Nanobody variants against ribosomal protein uL30

Target, large ribosomal subunit protein uL30: MTYLVIRVRSDRGVTKKIRDTMAMLNLTKVNHAVLVPKNPSYDGMLQKVKDYVTWGEVETDTISALIRERGKMMGDRPVTDSDVKSNSDHSSIDSLSKAISSGESTTKDVEGMKPVFRLHPPRGSKGWGGIKRAYSVGGALGFRDEGISELAARMF

Starting nanobody, numbered sequentially along the chain: EVQLVESGGGLVQPGRSLTLSCAASGFISRDSVLGWYRQAPGKQRELVALIVKSLIIYADSVKGRFTISRDNAKNSIYLQMNSLRPEDTALYYCAKDPRDDPLPRNDLYFYWGQGTQVTVSS

Modelled complex:
């Protein structure tokens, strides 16, 4: 299982400890997103940065669309099925996305693929609303479970 | 400003189908964020479906029964609603982001239609 993690808040007022954790996640700018495995290590990192990010589990269709629409190879060119076939053990973006969804692979398994997805600010909600409150109480932060795919769609 | 006009709502029996249409006054492109939302009396407006680029998102309550589509040449957005249930009764709104509007009122807000009523009752 894999999380999509999206950075919501900027560096203003961020402690060095939080900044270092976000750098380890490759989340150095607002609206940047990453795919990370669901495991205790990443769960701990996400709890540490929960006041600056939002996340939830994503399925194959969302991952595939994310890679096709926002995935970049080194040199900032779009990721294609050919890139995945030539630079990994997977035959296509769809087969890679299935393996990422199950937790069998990560984007690092594709040689030359950038780990970060640069997204547009969320449409339909004045960009980020409630950036100092948790999603569960009507804000933008923290775990949003299946709501992450809807958010991602509004950020493409 | 882009104007959205919904049509196709009505009173239908459970298990029947309706097709909602939404005509946009401006261009629709592959990059547009397009959606259908609905609001039942006393409830908040909720997502039904979104389409943008290669991604389509459905609310869990409508998966397998509803299909969103678009016809960019006709600047139109559709919602095919099959196997309608009383719980689907709501005012249905078309939504579009301001992308492709040459003079957008706000870069991040949705444009909304006036809504079309769907009532599912025996």
């Amino acid at each position: 299982m894999t999380y999509l993690v999206i950075r919501v808040r900027s560096d203003r007022g961020v402690t060095k400890k939080i900044r270092d954790t976000m750098a380890m996640l490759n989340l150095t700018k607002v609206n940047h997103a990453v795919l990370v495995p669901k495991n205790p290590s990443y769960d701990g990192m996400l709890q540490k940065v929960k006041d600056y990010v939002t996340w939830g589990e994503v399925e194959t269709d969302t991952i595939s669309a994310l890679i096709r629409e926002r995935g970049k190879m080194m040199g900032d060119r779009p990721v294609t099925d050919s890139d995945v076939k030539s630079n990994s053990d997977h035959s296509s973006i769809d087969s890679l996305s299935k393996a990422i969804s199950s937790g069998e692979s990560t984007t690092k398994d594709v040689e030359g693929m950038k780990p970060v997805f640069r997204l547009h600010p969320p449409r339909g909600s004045k960009g980020w609303g409630g950036i100092k409150r948790a999603y569960s109480v009507g804000g933008a932060l923290g775990f949003r479970d299946e709501g992450i795919s809807e958010l991602a769609a509004r950020m493409f | 400003e882009v104007q959205l006009v919904e049509s196709g709502g009505g009173l239908v029996q459970p298990g029947r189908s309706l097709t909602l249409s939404c005509a946009a006054s401006g261009f629709i492109s592959r990059d547009s964020v397009l959606g259908w939302y609905r609001q039942a009396p006393g409830k908040q407006r909720e997502l039904v479906a979104l389409i943008v680029k290669s991604l389509i998102i459905y609310a869990d309550s409508v998966k397998g029964r509803f299909t969103i589509s678009r016809d960019n040449a006709k600047n139109s957005i559709y919602l095919q609603m099959n196997s309608l249930r009383p719980e689907d009764t709501a005012l249905y709104y078309c939504a579009k982001d301001p992308r492709d509007d040459p003079l957008p009122r706000n870069d991040l807000y949705f444009y909304w239609g006036q809504g079309t009523q769907v009532t599912v009752s025996s």

Every structure and binding outcome here is a computed prediction, and none has been measured.

What impact does R99Q, in the binder's CDR3, have on binding strength?

Prediction: Binding strength decreases. Arg99 lies near the like-charged target Arg123, but it also hydrogen bonds to the backbone of target Phe156. Glutamine loses that bond and only grazes Arg123. Although binder Lys53 gains a salt bridge to target Glu69, relieving the repulsion seems not to repay the loss. The starting design remains the parent.

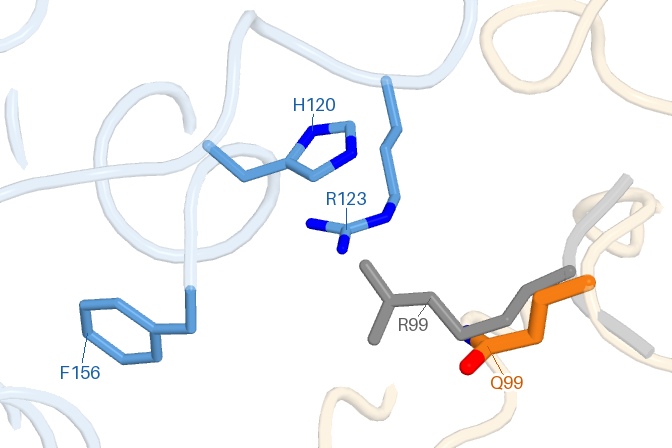
R99Q beside target His120, Arg123 and Phe156, with the old side chain in gray, the new one in orange and target residues in blue. In every panel, a dashed line is a polar contact in that particular model; some don't hold up in repeat predictions, and the text doesn't count them.

Would D97F, also in CDR3, be a gain or a loss for binding?

Prediction: A large loss. Asp97 rests against target Arg123 and forms a salt bridge with it. Phenylalanine offers bulk and no countercharge, probably a poor exchange, though the design has no reliable pose in which to check this.

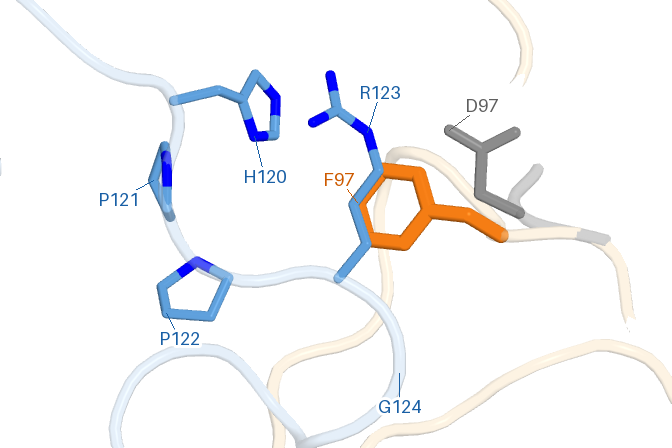
D97F laid onto the parent's pose, with target His120 through Gly124.

Does L108E, further along CDR3, hurt binding?

Prediction: Yes, severely. Leu108 lies against target Lys126 and makes a main-chain hydrogen bond with target Gly124. Glutamate still touches Lys126, but forms no salt bridge, and the main-chain bond disappears. Binder Tyr109 also loses its hydrogen bond to Lys126, while binder Leu50 and Phe110 leave target Arg154 and Arg123, respectively. Despite new packing between binder Arg99 and Arg123, the edit appears to unsettle the loop.

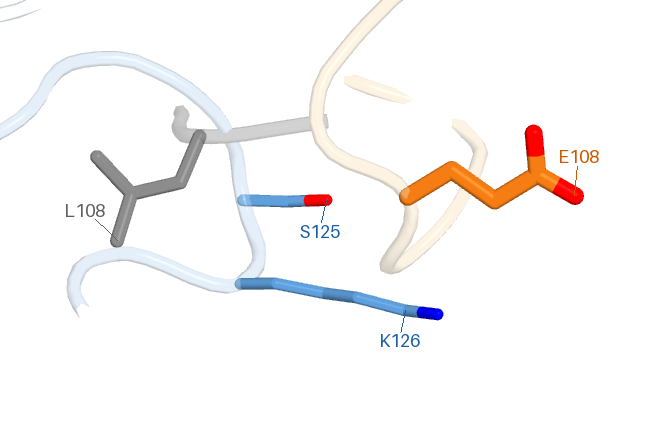
L108E near target Ser125 and Lys126, with the parent laid onto the new pose.

How does K53F, in CDR2, affect binding strength?

Prediction: It decreases sharply. Lys53 sits against target Glu69, with the positive target Arg70 close by. Phenylalanine would remove the repulsion from one but also the attraction to the other. The design cannot be placed with confidence, so it is only an inference that the attraction matters more.

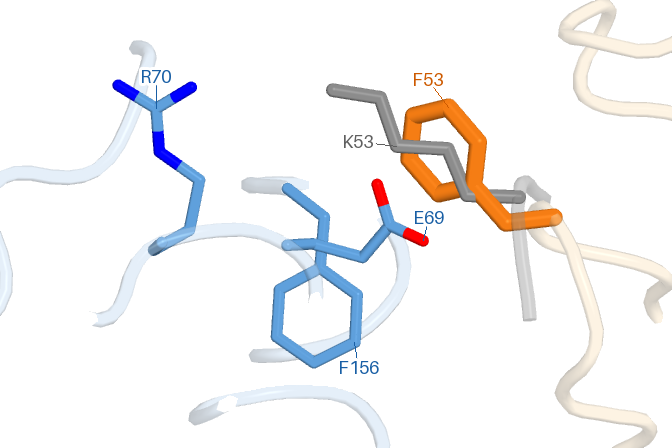
K53F with target Glu69, Arg70 and Phe156.

Is F110R, in CDR3, a gain or a loss?

Prediction: A heavy loss. Phe110 lays its ring against target Arg123 and Gly124. Arginine would replace that flat surface with a positive charge beside an already positive stretch of the target, which may be why no convincing complex emerges.

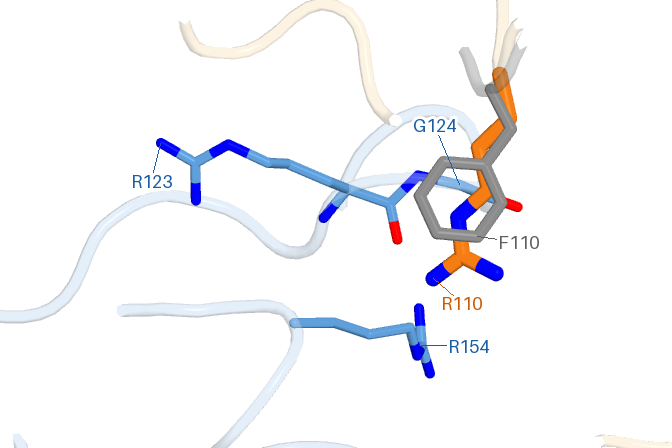
F110R on the parent's pose, with target Arg123, Gly124 and Arg154.

Does the CDR3 pair L108E/Y109L hurt binding?

Prediction: Yes, it hurts. The parent's Leu108 bonds to the backbone of target Gly124, Tyr109 hydrogen bonds to target Lys126, and both lean on that lysine. Now Glu108 merely brushes target Gly124 and Ser125, and Leu109 meets target Arg154 instead.

Elsewhere, binder Tyr37 gains a hydrogen bond to target Glu150 and binder Arg99 settles against target Arg123, but the binder's Leu47 and Leu50 contacts and its Asp97 salt bridge go. The penalty is smaller than for L108E alone, so Leu109 may partly compensate in this setting.

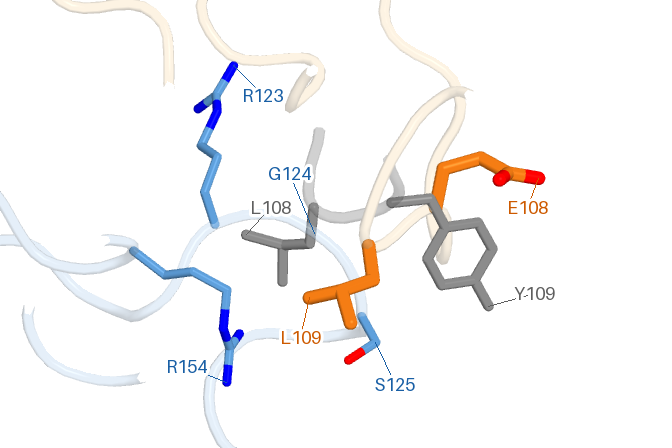
L108E/Y109L with target Arg123, Gly124, Ser125 and Arg154, the parent laid onto the new pose.

What does D97Q/R99W, in CDR3, do to binding strength?

Prediction: It falls steeply, leaving no dependable pose. The edits remove the side chains that form a salt bridge with target Arg123 and a hydrogen bond with target Phe156. Each position has already proved sensitive alone, so the blame cannot be assigned to just one.

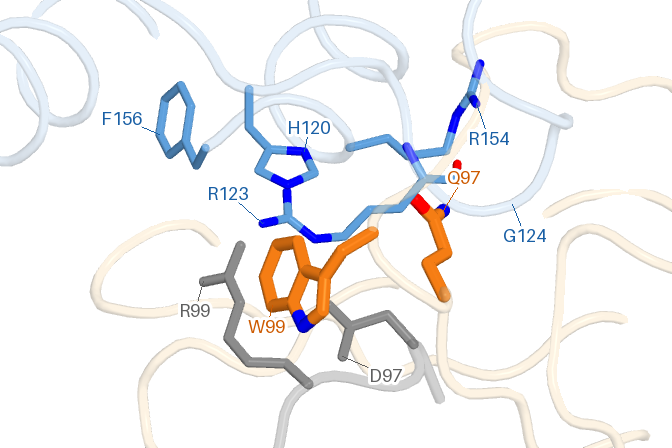
D97Q/R99W on the parent's pose, near target Arg123, Arg154 and Phe156.

Would R99F alone be a gain or a loss?

Prediction: A loss. Phenylalanine cannot donate arginine's hydrogen bond to the backbone of target Phe156, and it finds no lasting contact of its own. With both a polar and an aromatic replacement falling short, the position seems to reward a donor with long reach.

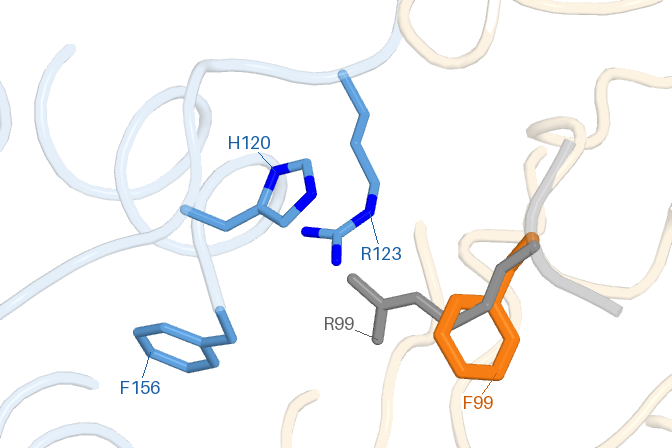
R99F with target His120, Arg123 and Phe156.

Does S54F/Y109W, spanning CDR2 and CDR3, hurt binding?

Prediction: Yes, badly. Ser54 hydrogen bonds to target Glu69 through both backbone and side chain, while Tyr109 bonds to and rests on target Lys126. Each edit trades a hydroxyl-bearing side chain for a bulkier one. Crowding or lost polar contacts could be responsible, but the pose is uncertain and neither edit is tested alone.

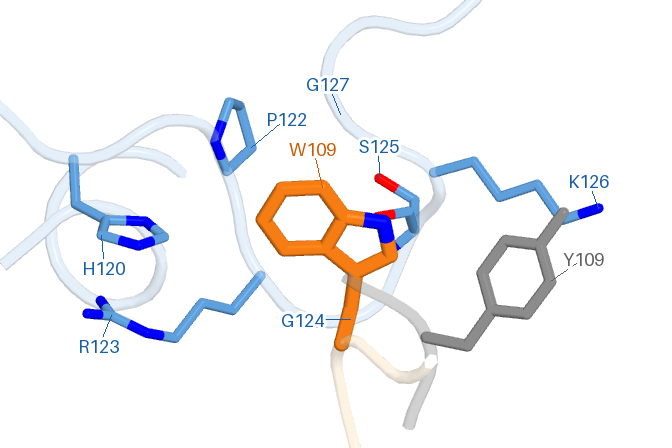
The Y109W edit, with target residues including Gly124, Ser125 and Lys126.

What is the impact of R99L/Y109L, both in CDR3?

Prediction: Binding strength drops greatly. Leucine can supply neither the hydrogen bond from Arg99 to target Phe156 nor that from Tyr109 to target Lys126. No trustworthy pose results, plausibly because the loop gives up these polar anchors together.

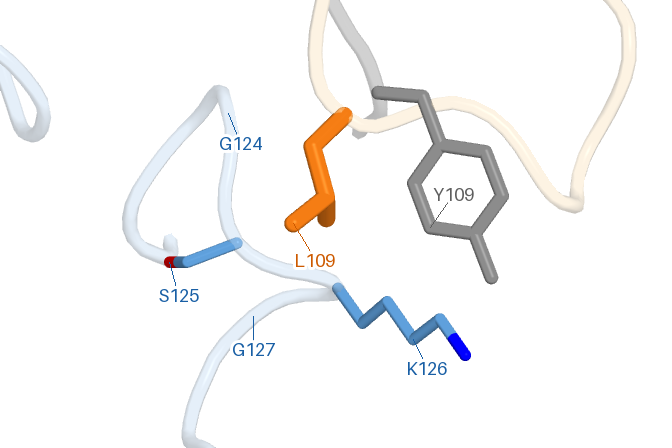
The Y109L edit on the parent's pose, with target Gly124 through Gly127.

Would V52Y, in CDR2, be a gain or a loss?

Prediction: A gain. Val52 touches target Ala153 and Phe156. Tyrosine keeps the Phe156 contact and reaches target Glu69, lying against it and hydrogen bonding to it. A ring tipped with a hydroxyl seems well suited to this border between nonpolar and acidic surface.

Around it, binder Lys53 gains a salt bridge to Glu69 and is no longer close to target Arg70, while binder Leu55 and Arg99 gain packing with target Asp61 and Arg123, respectively. Binder Arg30 gives up its salt bridge to Glu69, and binder Leu50 leaves target Arg154. This design becomes the parent.

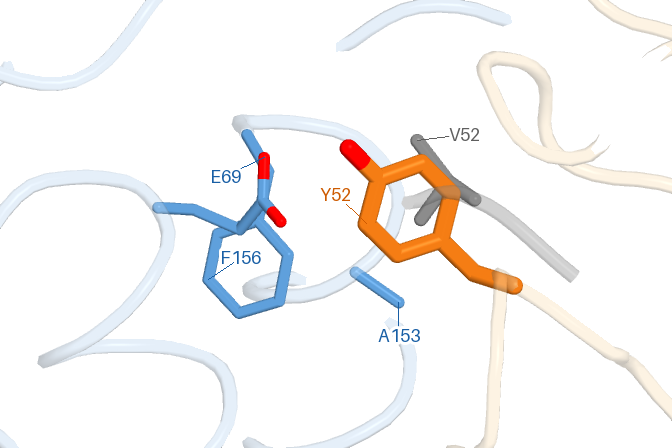
V52Y with target Glu69, Ala153 and Phe156.

Does Y52I, at the same position, hurt binding?

Prediction: Yes, greatly. Isoleucine has no hydroxyl for target Glu69 and no ring to set against target Phe156. Yet valine lacks both and still gives a defined complex, whereas this design does not, so the lost contacts do not fully explain the drop. Tyr52 stays.

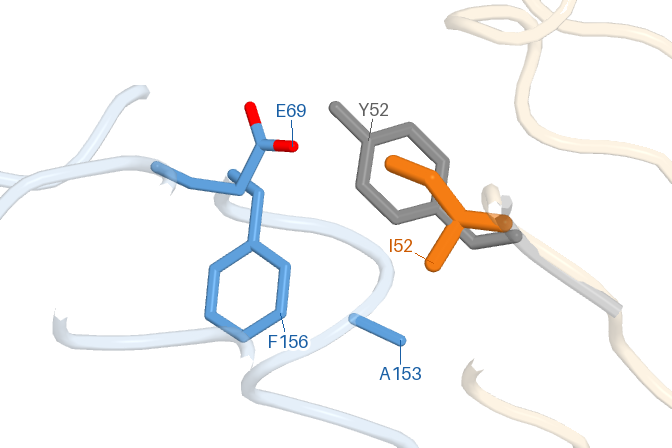
Y52I with target Glu69, Ala153 and Phe156.

How does V33L, in CDR1, change binding strength?

Prediction: It increases. In the current parent, Val33 only skims target Ala153. Leucine, longer by a carbon, fits against both Ala153 and Arg154 on the target helix, and binder Asp60 comes into contact with target Glu146. The extra reach probably fills a small gap. V33L joins V52Y in the parent.

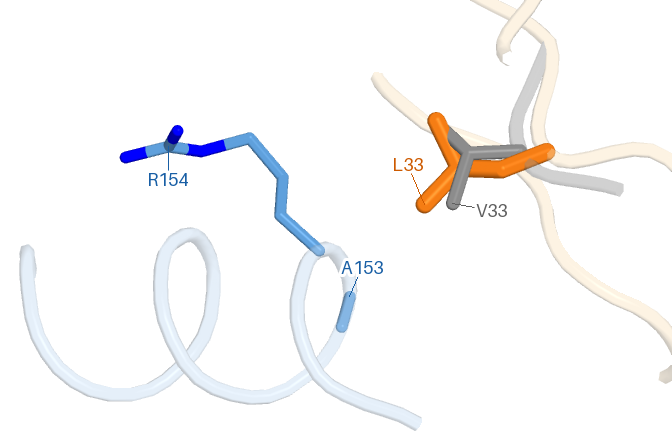
V33L with target Ala153 and Arg154.

Is L108I/Y109R, in CDR3, a gain or a loss?

Prediction: A large loss. Isoleucine keeps the main-chain bond to target Gly124 but loses the contact that Leu108 now makes with target Pro121. Position 109 hardly reaches target Gly124 and Ser125 before or after, and binder Phe110 comes away from target Arg123. Branching near the backbone may spoil the fit, or the added positive charge may be unwelcome beside this basic loop; the design cannot separate the two.

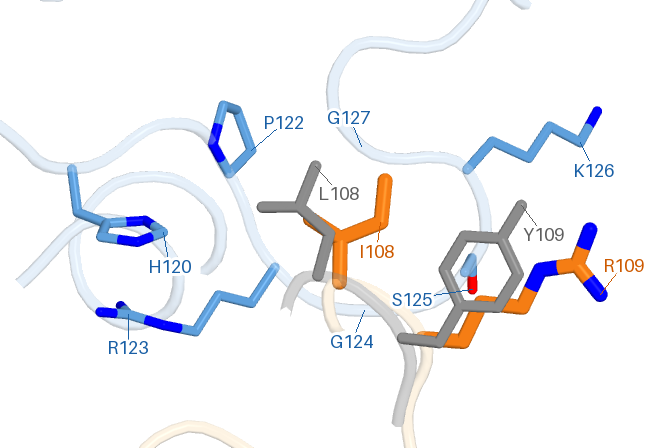
L108I/Y109R with target His120 and Pro122 through Gly127.

Does D97N, in CDR3, hurt binding?

Prediction: Yes, severely. In this parent Asp97 lies against target Arg123, though without a salt bridge. Asparagine is nearly the same size yet holds no stable contact. The binder shifts, and its Tyr37 loses a hydrogen bond that the parent makes to target Glu150. Together with D97F, this suggests that the negative charge matters, perhaps by offsetting the nearby arginines.

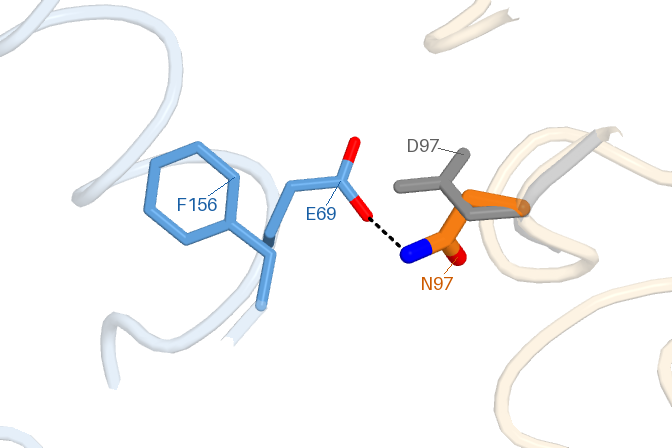
D97N with target Glu69 and Phe156, the parent laid onto the new pose.

What effect does L50N/R99Y, in CDR2 and CDR3, have on binding strength?

Prediction: It decreases sharply. Here the parent's Leu50 rests on target Glu150, while Arg99 lies along target Arg123 and hydrogen bonds to the backbone of target Ala153. Asparagine offers less nonpolar surface, and tyrosine is a stiff substitute for arginine. Either could do harm, and there is no credible pose to show which.

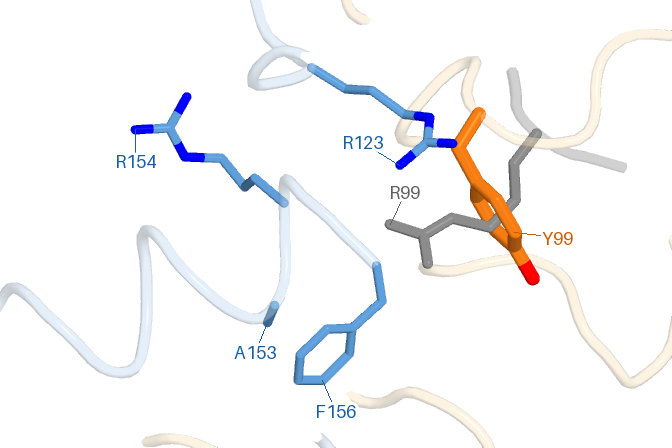
The R99Y edit on the parent's pose, with target Arg123, Ala153, Arg154 and Phe156.

Would I57V/P98R, in CDR2 and CDR3, be a gain or a loss?

Prediction: A gain. Val57 keeps the contacts of Ile57 with target Ser149 and Glu150. Pro98 only grazes target Arg123, and Arg98 has no persistent partner, so the local contacts do not explain the result.

Elsewhere, binder Lys63 gains a salt bridge to target Glu146 and binder Leu108 a main-chain bond to target Lys126, while binder Tyr37 loses its bond to Glu150 and binder Asp60 its packing with Glu146. A subtle reseating may be responsible, with neither edit credited alone. Both are kept.

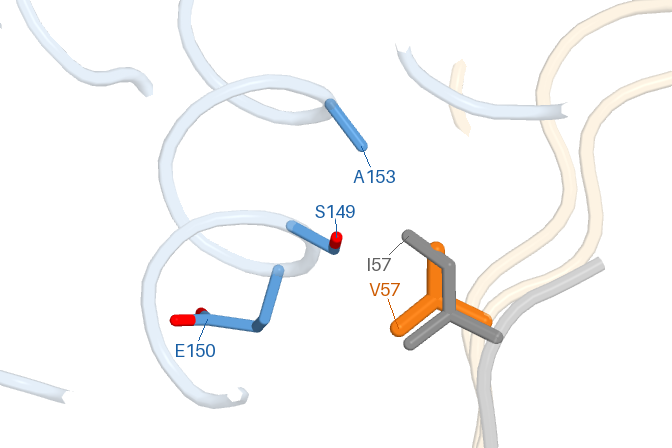
The I57V edit with target Ser149, Glu150 and Ala153.

The best design overall carries V33L/V52Y/I57V/P98R. Its modelled interface is confident, and it is predicted to bind far better than the start.

Final sequence: EVQLVESGGGLVQPGRSLTLSCAASGFISRDSLLGWYRQAPGKQRELVALIYKSLIVYADSVKGRFTISRDNAKNSIYLQMNSLRPEDTALYYCAKDRRDDPLPRNDLYFYWGQGTQVTVSS

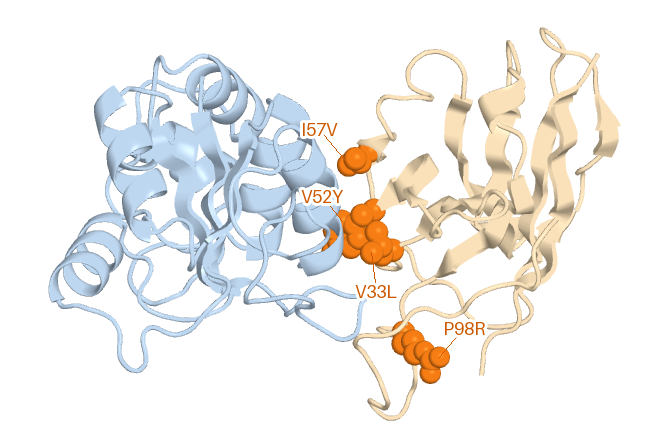
The whole final complex, with the target pale blue, the binder pale orange and the side chains changed by V33L/V52Y/I57V/P98R as orange spheres.

What, then, does this target want from a binder? Around target Glu69 and Phe156, the predictions favor an aromatic hydrogen bond donor at binder position 52 and a positive side chain at 53. Along the target's helices they favor aliphatic packing, with leucine preferred to valine at 33, alongside binder Leu47, Leu50, Leu55 and Val57. Framework Lys63 adds a salt bridge to target Glu146.

At the target loop from Pro121 to Lys126, they favor keeping the binder's acidic Asp97 and aromatic Phe110 against Arg123, and Leu108 where its backbone can pair with the target's. Binder Arg99 is worth retaining for its reach to the target backbone despite the like charge nearby, and Tyr109 probably is too, though it is never edited alone. The predictions argue against removing the charges at 53, 97 or 99, introducing glutamate at 108 or arginine at 110, and replacing Tyr52 with a branched aliphatic side chain.